Q: The target is a bacterial NYN domain-containing protein: MPAKKKKTSPIRPRPASLRAGSDISALPPHPTSPRAGEVRRRGTKHKDIVYAFIDSQNLNLGTKKDIIRHGKKIYHGWQLNFKKFRIYLQSKFHVSKALLFIGYISENRELYSELKSFGYELVFKETVKDSFGKPKGNIDAELVLHSATVEYKNYDKAVIVSGDGDFACLHRFLEGNNELHKVIIPNKKSMSKLLRPFDKYKIYIEDDRGFLENKKGRRALI

The starting minibinder is: EPLVLAETDDGSLRLEAEYDEEEDTVDFTVYANGEPRVRLSIAAEDAEQVARELIIILEDDDDDPEDAAEDSRQFIRWFAELNDVDYEVF

Here is the predicted structure of the unmutated complex.
Amino acid sequence: MPAKKKKTSPIRPRPASLRAGSDISALPPHPTSPRAGEVRRRGTKHKDIVYAFIDSQNLNLGTKKDIIRHGKKIYHGWQLNFKKFRIYLQSKFHVSKALLFIGYISENRELYSELKSFGYELVFKETVKDSFGKPKGNIDAELVLHSATVEYKNYDKAVIVSGDGDFACLHRFLEGNNELHKVIIPNKKSMSKLLRPFDKYKIYIEDDRGFLENKKGRRALI
Amino acid sequence: EPLVLAETDDGSLRLEAEYDEEEDTVDFTVYANGEPRVRLSIAAEDAEQVARELIIILEDDDDDPEDAAEDSRQFIRWFAELNDVDYEVF
Repeated sequence: MPAKKKKTSPIRPRPASLRAGSDISALPPHPTSPRAGEVRRRGTKHKDIVYAFIDSQNLNLGTKKDIIRHGKKIYHGWQLNFKKFRIYLQSKFHVSKALLFIGYISENRELYSELKSFGYELVFKETVKDSFGKPKGNIDAELVLHSATVEYKNYDKAVIVSGDGDFACLHRFLEGNNELHKVIIPNKKSMSKLLRPFDKYKIYIEDDRGFLENKKGRRALI
Repeated sequence: EPLVLAETDDGSLRLEAEYDEEEDTVDFTVYANGEPRVRLSIAAEDAEQVARELIIILEDDDDDPEDAAEDSRQFIRWFAELNDVDYEVF
């Protein structure tokens, strides 16, 4: 059944679209199959299955916010491109499934569809409104539950994307089982001190800003 | 004989791939406005995934061929430095 009418709002008109040419499968074969008598190749078939568990709010707000101390900007906020971030997870950490933990707001259905098209699996937290009418939910609990139970048997290593100290217990659990791969920190200047024991796992996403930043003038996805 | 993996209707943006049987590598070349801008050489076993990633990068919201080529250059530089593989900027 064809999709409903598209409701995209491009930042600027596109006079031409990139179209697929030759089939990508016409490229040379995927990883080489062992040939007869070829016995020295080891370990390449035993790559860890890596999942990423992503606190969407911490990631988005962590990269966006300027931090000003004593009248001086000590962190320059930037806009993360979530499409490029999915590629980043695959290329740098070999992440095969990227679970994005996000609060559900019915008005954001187009956003969720777009995030799924980038290759994220969305995990929604049912929200209730607080006394100010704003959605309130505990994304931290859903992330810990999924990583430690629902998805636990499905992966060998986990990448945890948050600078929030509330995940220190999860990091400790995974590390103790040799299952912690990396802890991606959205903003090194606002990172929790509770994460100090995990310094050897830390990746500071701002170090790769040159690739990951939305270009000026592009619509912020979140 | 290079494969054209993706191209705009007006030819302003083009991605080509060429297999080198002797080295068992694939060269990806991004063209903008008919001129090569960046080339990445990688092991053939990695080529299909990288081709998909390059196409995604080129298809980004940027509708300017020069900006799309610059995005691919930034990706290729980052990727090549990460993986210690050859790349060329024109």

All structures and outcomes here come from computation, not measurement. What does the binder swap T8Y do?

A: It is expected to make little difference. In the binder's first strand, Thr8 rests against target Ala16, Ser17 and Leu18, while the bulkier tyrosine finds no lasting partner. That packing appears dispensable, and the starting design remains the current lead.

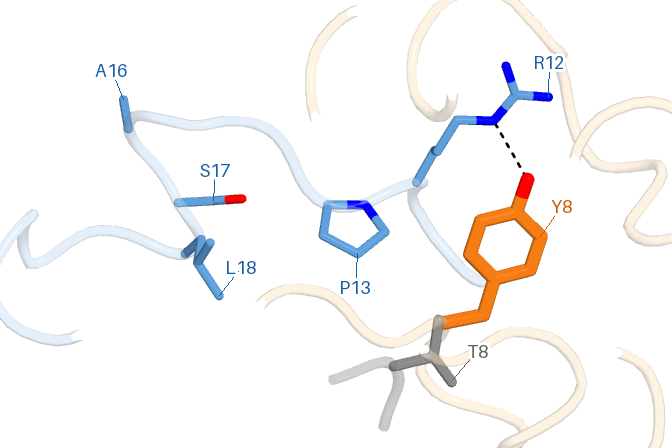
T8Y is shown with the old side chain in gray, the new one in orange, and target residues including Ala16, Ser17 and Leu18 in blue. The close-ups each come from a single predicted structure, whose polar contacts are dashed; only those that persist from model to model count as bonds in the text.

Q: What about L3N, on the same strand?

A: No real change is expected. Binder Leu3 lies against target Ser22, Ala26 and Leu27, whereas asparagine hydrogen-bonds to the backbone of target Ser17. The binder shifts, losing backbone bonds to target Gly21 and Ser22 but gaining contacts with Ile11 and Arg12, which may compensate.

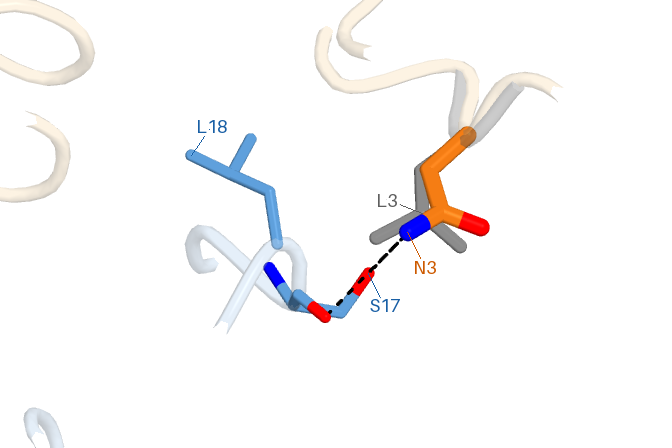
L3N appears beside target Ser17 and Leu18, with the old binder laid onto the new pose.

Q: And L5M?

A: This swap should be neutral. Binder Leu5 touches target Leu27 and makes a backbone bond with Gly21. Methionine loses that bond but reaches target Ser22, Ile24 and Leu27, so either greasy side chain seems to suit the patch.

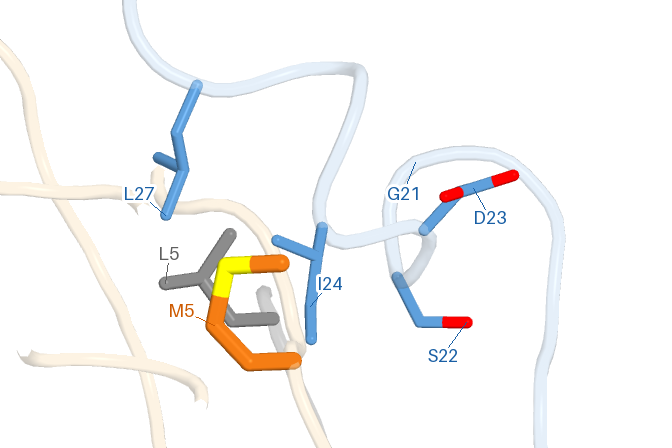
L5M is shown with target Gly21, Ser22, Ile24 and Leu27.

Q: How does E53N, in the first helix, fare?

A: It is expected to help, and this variant becomes the current lead. Binder Glu53 sits against target Ile87 and hydrogen-bonds to Ser91. Asparagine keeps both contacts and adds a hydrogen bond to target Gln90. The shorter side chain may fit this target helix better, though contacts also change elsewhere.

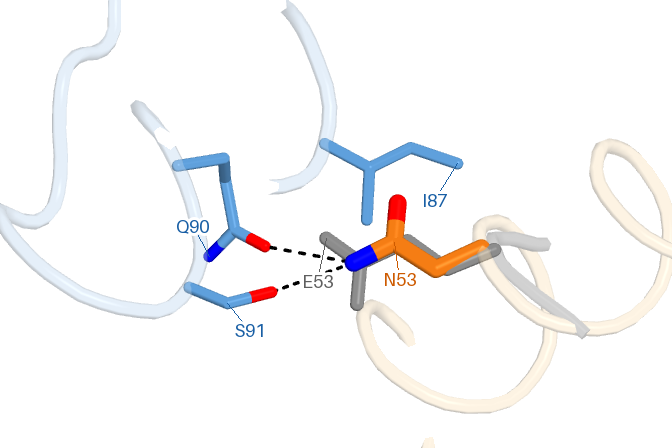
E53N faces target Ile87, Gln90 and Ser91.

Q: What happens with D9E+N53D?

A: The pair is expected neither to help nor to hurt, so it is not kept. In a binder loop, Glu9 only grazes target Arg19, where Asp9 forms a salt bridge. Binder Asp53 still meets target Ile87 but loses the hydrogen bonds to Gln90 and Ser91. Short length may therefore matter more at position 53 than those bonds or a neutral charge, although the accompanying swap clouds the comparison.

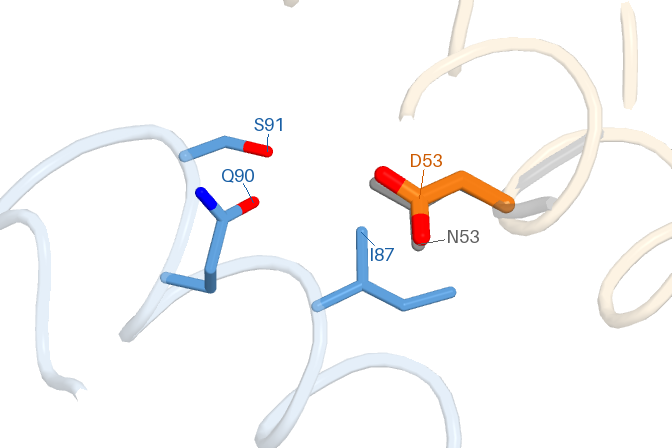
N53D is drawn with target Ile87, Gln90 and Ser91.

Q: What does the loop swap E21P do?

A: Little is expected to change, and the current lead stays. Neither glutamate nor proline has a steady target contact here. Nearby, binder Tyr19 and Asp24 pick up target His30, with no evident benefit.

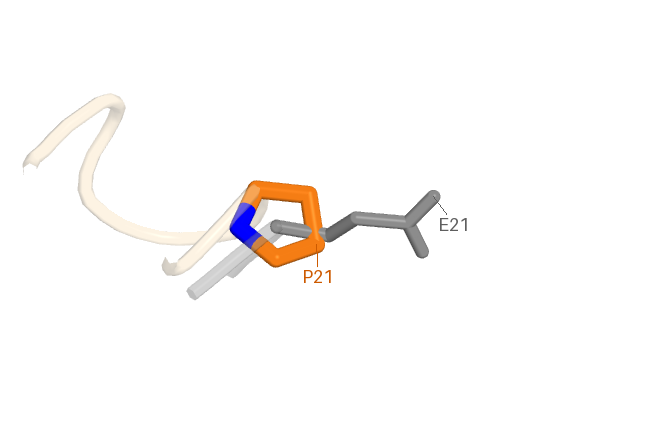
E21P is shown with no target residue close enough to draw.

Q: And D67E, in the second helix?

A: The prediction is essentially unchanged. Binder Asp67 forms a salt bridge with target Arg218, and the longer glutamate pairs with Lys215 instead, trading one positive partner for another.

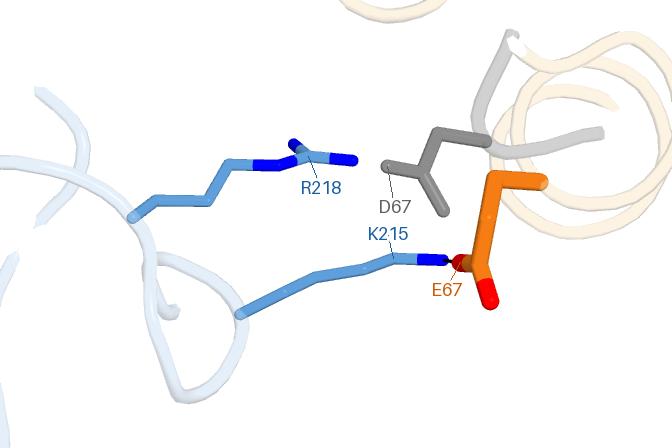
D67E appears with target Lys215 and Arg218.

Q: What about E21P+F79T?

A: This variant is expected to help greatly, and both swaps pass into the current lead. Binder position 21 still has no steady partner. In the second helix, Phe79 presses against target Ser91, which the smaller threonine hardly reaches. Elsewhere, binder Asp60 gains a salt bridge with target Lys84 and a backbone hydrogen bond to Arg218, while some second-helix contacts disappear.

Since E21P alone is neutral, F79T probably drives the gain, by itself or with the proline. Removing the bulky ring may let the helices settle better against the target.

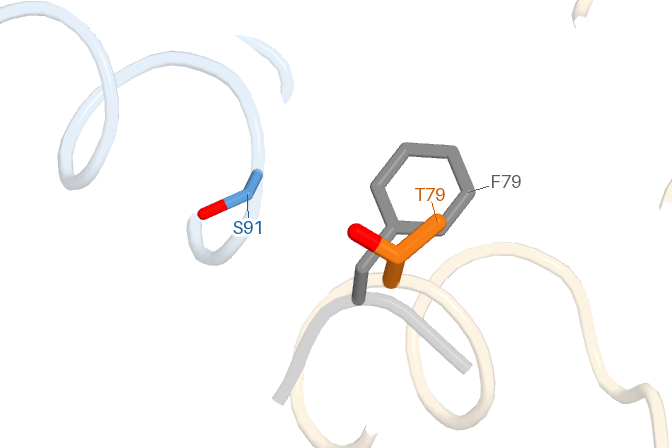
F79T is shown near target Ser91, with the old binder laid onto the new pose.

Q: How does A44E compare?

A: It comes out about level. In the first helix, binder Ala44 just brushes target His30, and glutamate just brushes Pro31. The pose moves, but neither side chain engages much.

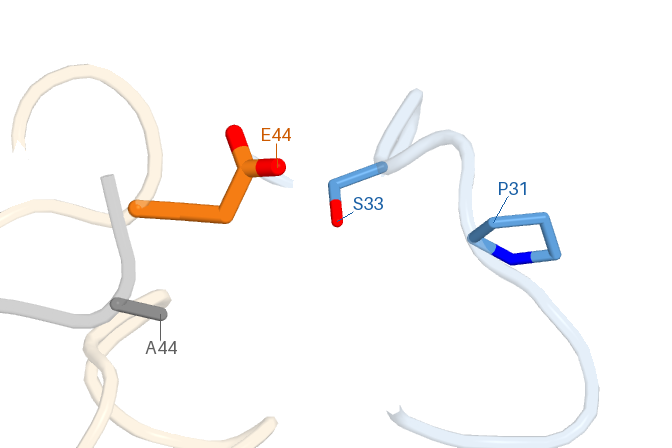
A44E is drawn beside target Pro31 and Ser33.

Q: What does D9E do by itself?

A: It is expected to have little effect. Both acids form a salt bridge with target Arg19 in this background, so the extra length seems tolerated.

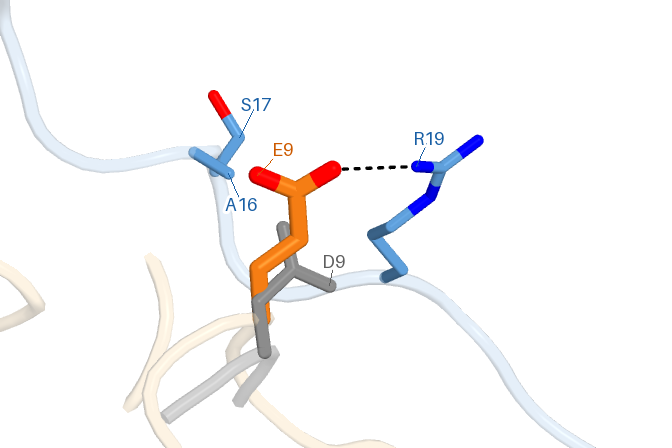
D9E appears with target Ala16, Ser17 and Arg19.

Q: And F75K?

A: That swap is expected to hurt badly. Binder Phe75, in the second helix, lies against target Ile87 and Ser91. With lysine, the binder cannot be placed reliably, so its new contacts are unknown. A flexible, charged side chain is plausibly a poor substitute for a ring covering nonpolar surface.

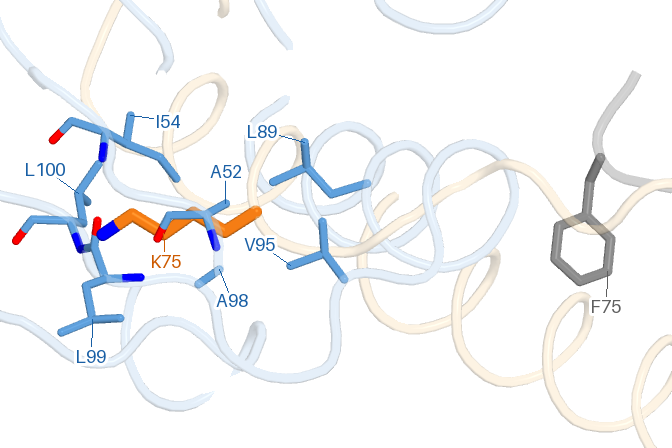
F75K is laid onto the earlier design's pose, with target residues including Leu89, Val95 and Leu99.

Q: What comes of E7K+D84H?

A: Neither gain nor loss is expected. Binder residue 7 bonds to target Arg19 backbone to backbone, a link that survives the charge reversal. At binder loop position 84, neither aspartate nor histidine holds a target contact.

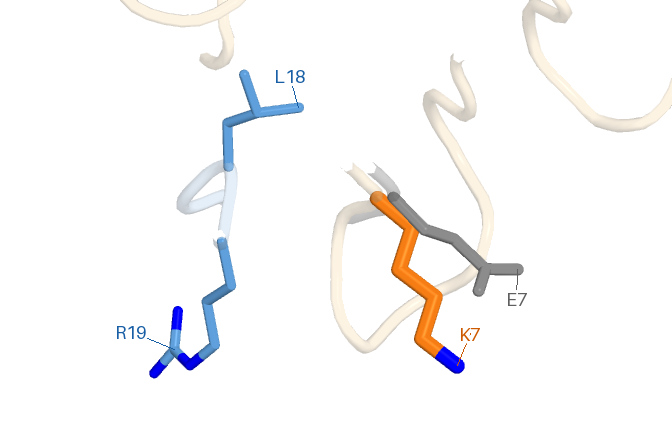
E7K is shown alongside target Leu18 and Arg19.

Q: How about V4Y?

A: It should leave things much as they are. Like valine, tyrosine pairs its backbone with that of target Ser22, and it adds another backbone hydrogen bond to that residue. This strand position seems to work mainly through its main chain.

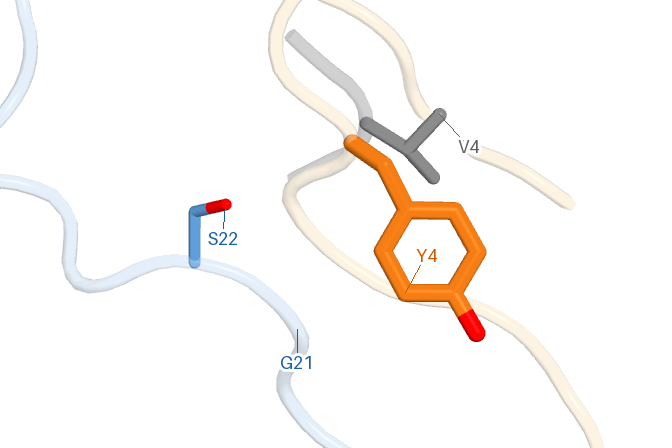
V4Y sits beside target Gly21 and Ser22.

Q: What does L58E+E59I do?

A: Together the swaps are predicted to be neutral. Binder Leu58 and Glu59, in the first helix, both touch target Leu18. Afterwards the pose shifts and Glu58 has no stable contact, while Ile59 still meets that leucine. Its nonpolar bulk may offset the loss next door.

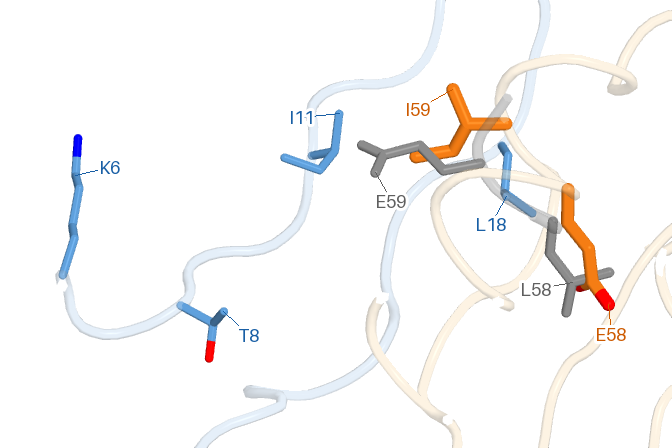
L58E+E59I is drawn with target Lys6, Thr8, Ile11 and Leu18.

Q: And E45Q?

A: No appreciable effect is expected. Binder Glu45, early in the first helix, only skims target Arg40, and glutamine has no lasting partner. The charge seems to contribute little there.

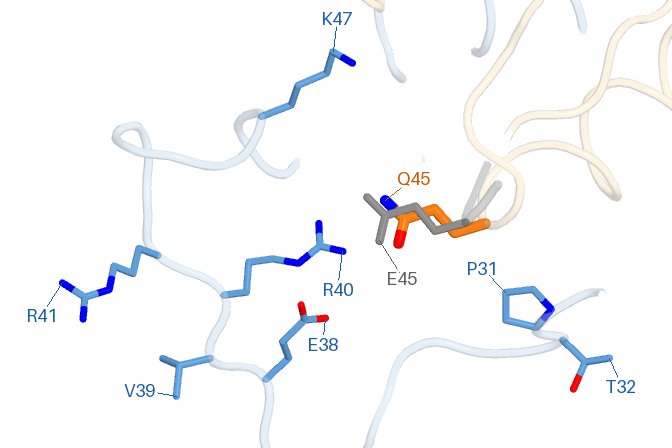
E45Q appears with target residues including Pro31, Arg40 and Arg41.

Q: What happens with W78N+D84G?

A: The pair is expected to hurt severely. Binder Trp78, in the second helix, spans target Tyr88, Ser91, Lys92, Asp208 and Phe211, while binder Asp84 has no steady contact. The variant yields no dependable placement. Losing the broad ring is the likelier cause, since position 84 tolerates histidine, but glycine could loosen that loop, and neither swap is tested alone.

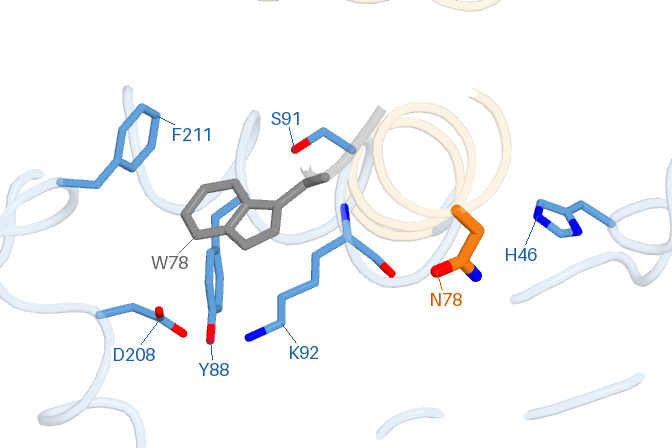
W78N is laid onto the earlier design's pose, near target Tyr88, Ser91, Lys92, Asp208 and Phe211.

Q: Which design ranks best overall?

A: The one carrying E21P+E53N+F79T, which is predicted to be far better than the start, with a confidently modelled interface. Its sequence is: EPLVLAETDDGSLRLEAEYDPEEDTVDFTVYANGEPRVRLSIAAEDAEQVARNLIIILEDDDDDPEDAAEDSRQFIRWTAELNDVDYEVF

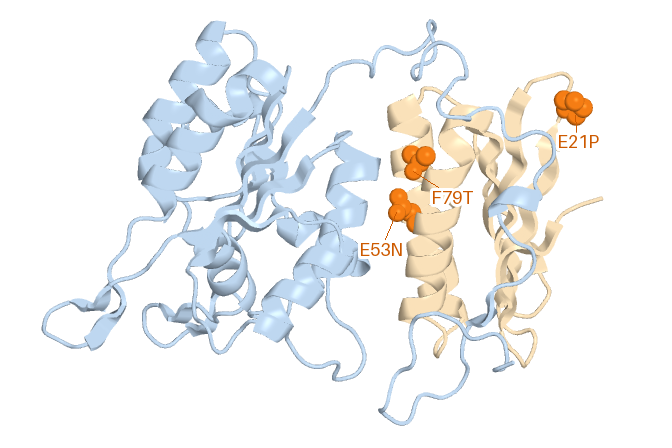
The whole final complex shows the target in pale blue, the binder in pale orange, and the side chains changed by E21P+E53N+F79T as orange spheres.

Q: What does this target want from a binder?

A: The predictions favor aromatic side chains at binder positions 75 and 78, covering the target surface around Ile87, Tyr88, Ser91 and Phe211, with binder Ile56 and Ile57 adding nonpolar packing. Close by, they favor smaller residues: asparagine or perhaps aspartate at 53, and probably threonine over phenylalanine at 79.

In the best model, acidic binder residues, notably Asp60 and Asp71, meet the target's cluster of Lys83, Lys84, Lys215 and Arg218. Binder positions 4, 5 and 7 pair through their backbones with target Ser22, Gly21 and Arg19, and each tolerates the replacement tried.

The changes to avoid, by these predictions, are putting lysine in place of binder Phe75 and, less certainly, shrinking Trp78 to a small polar residue.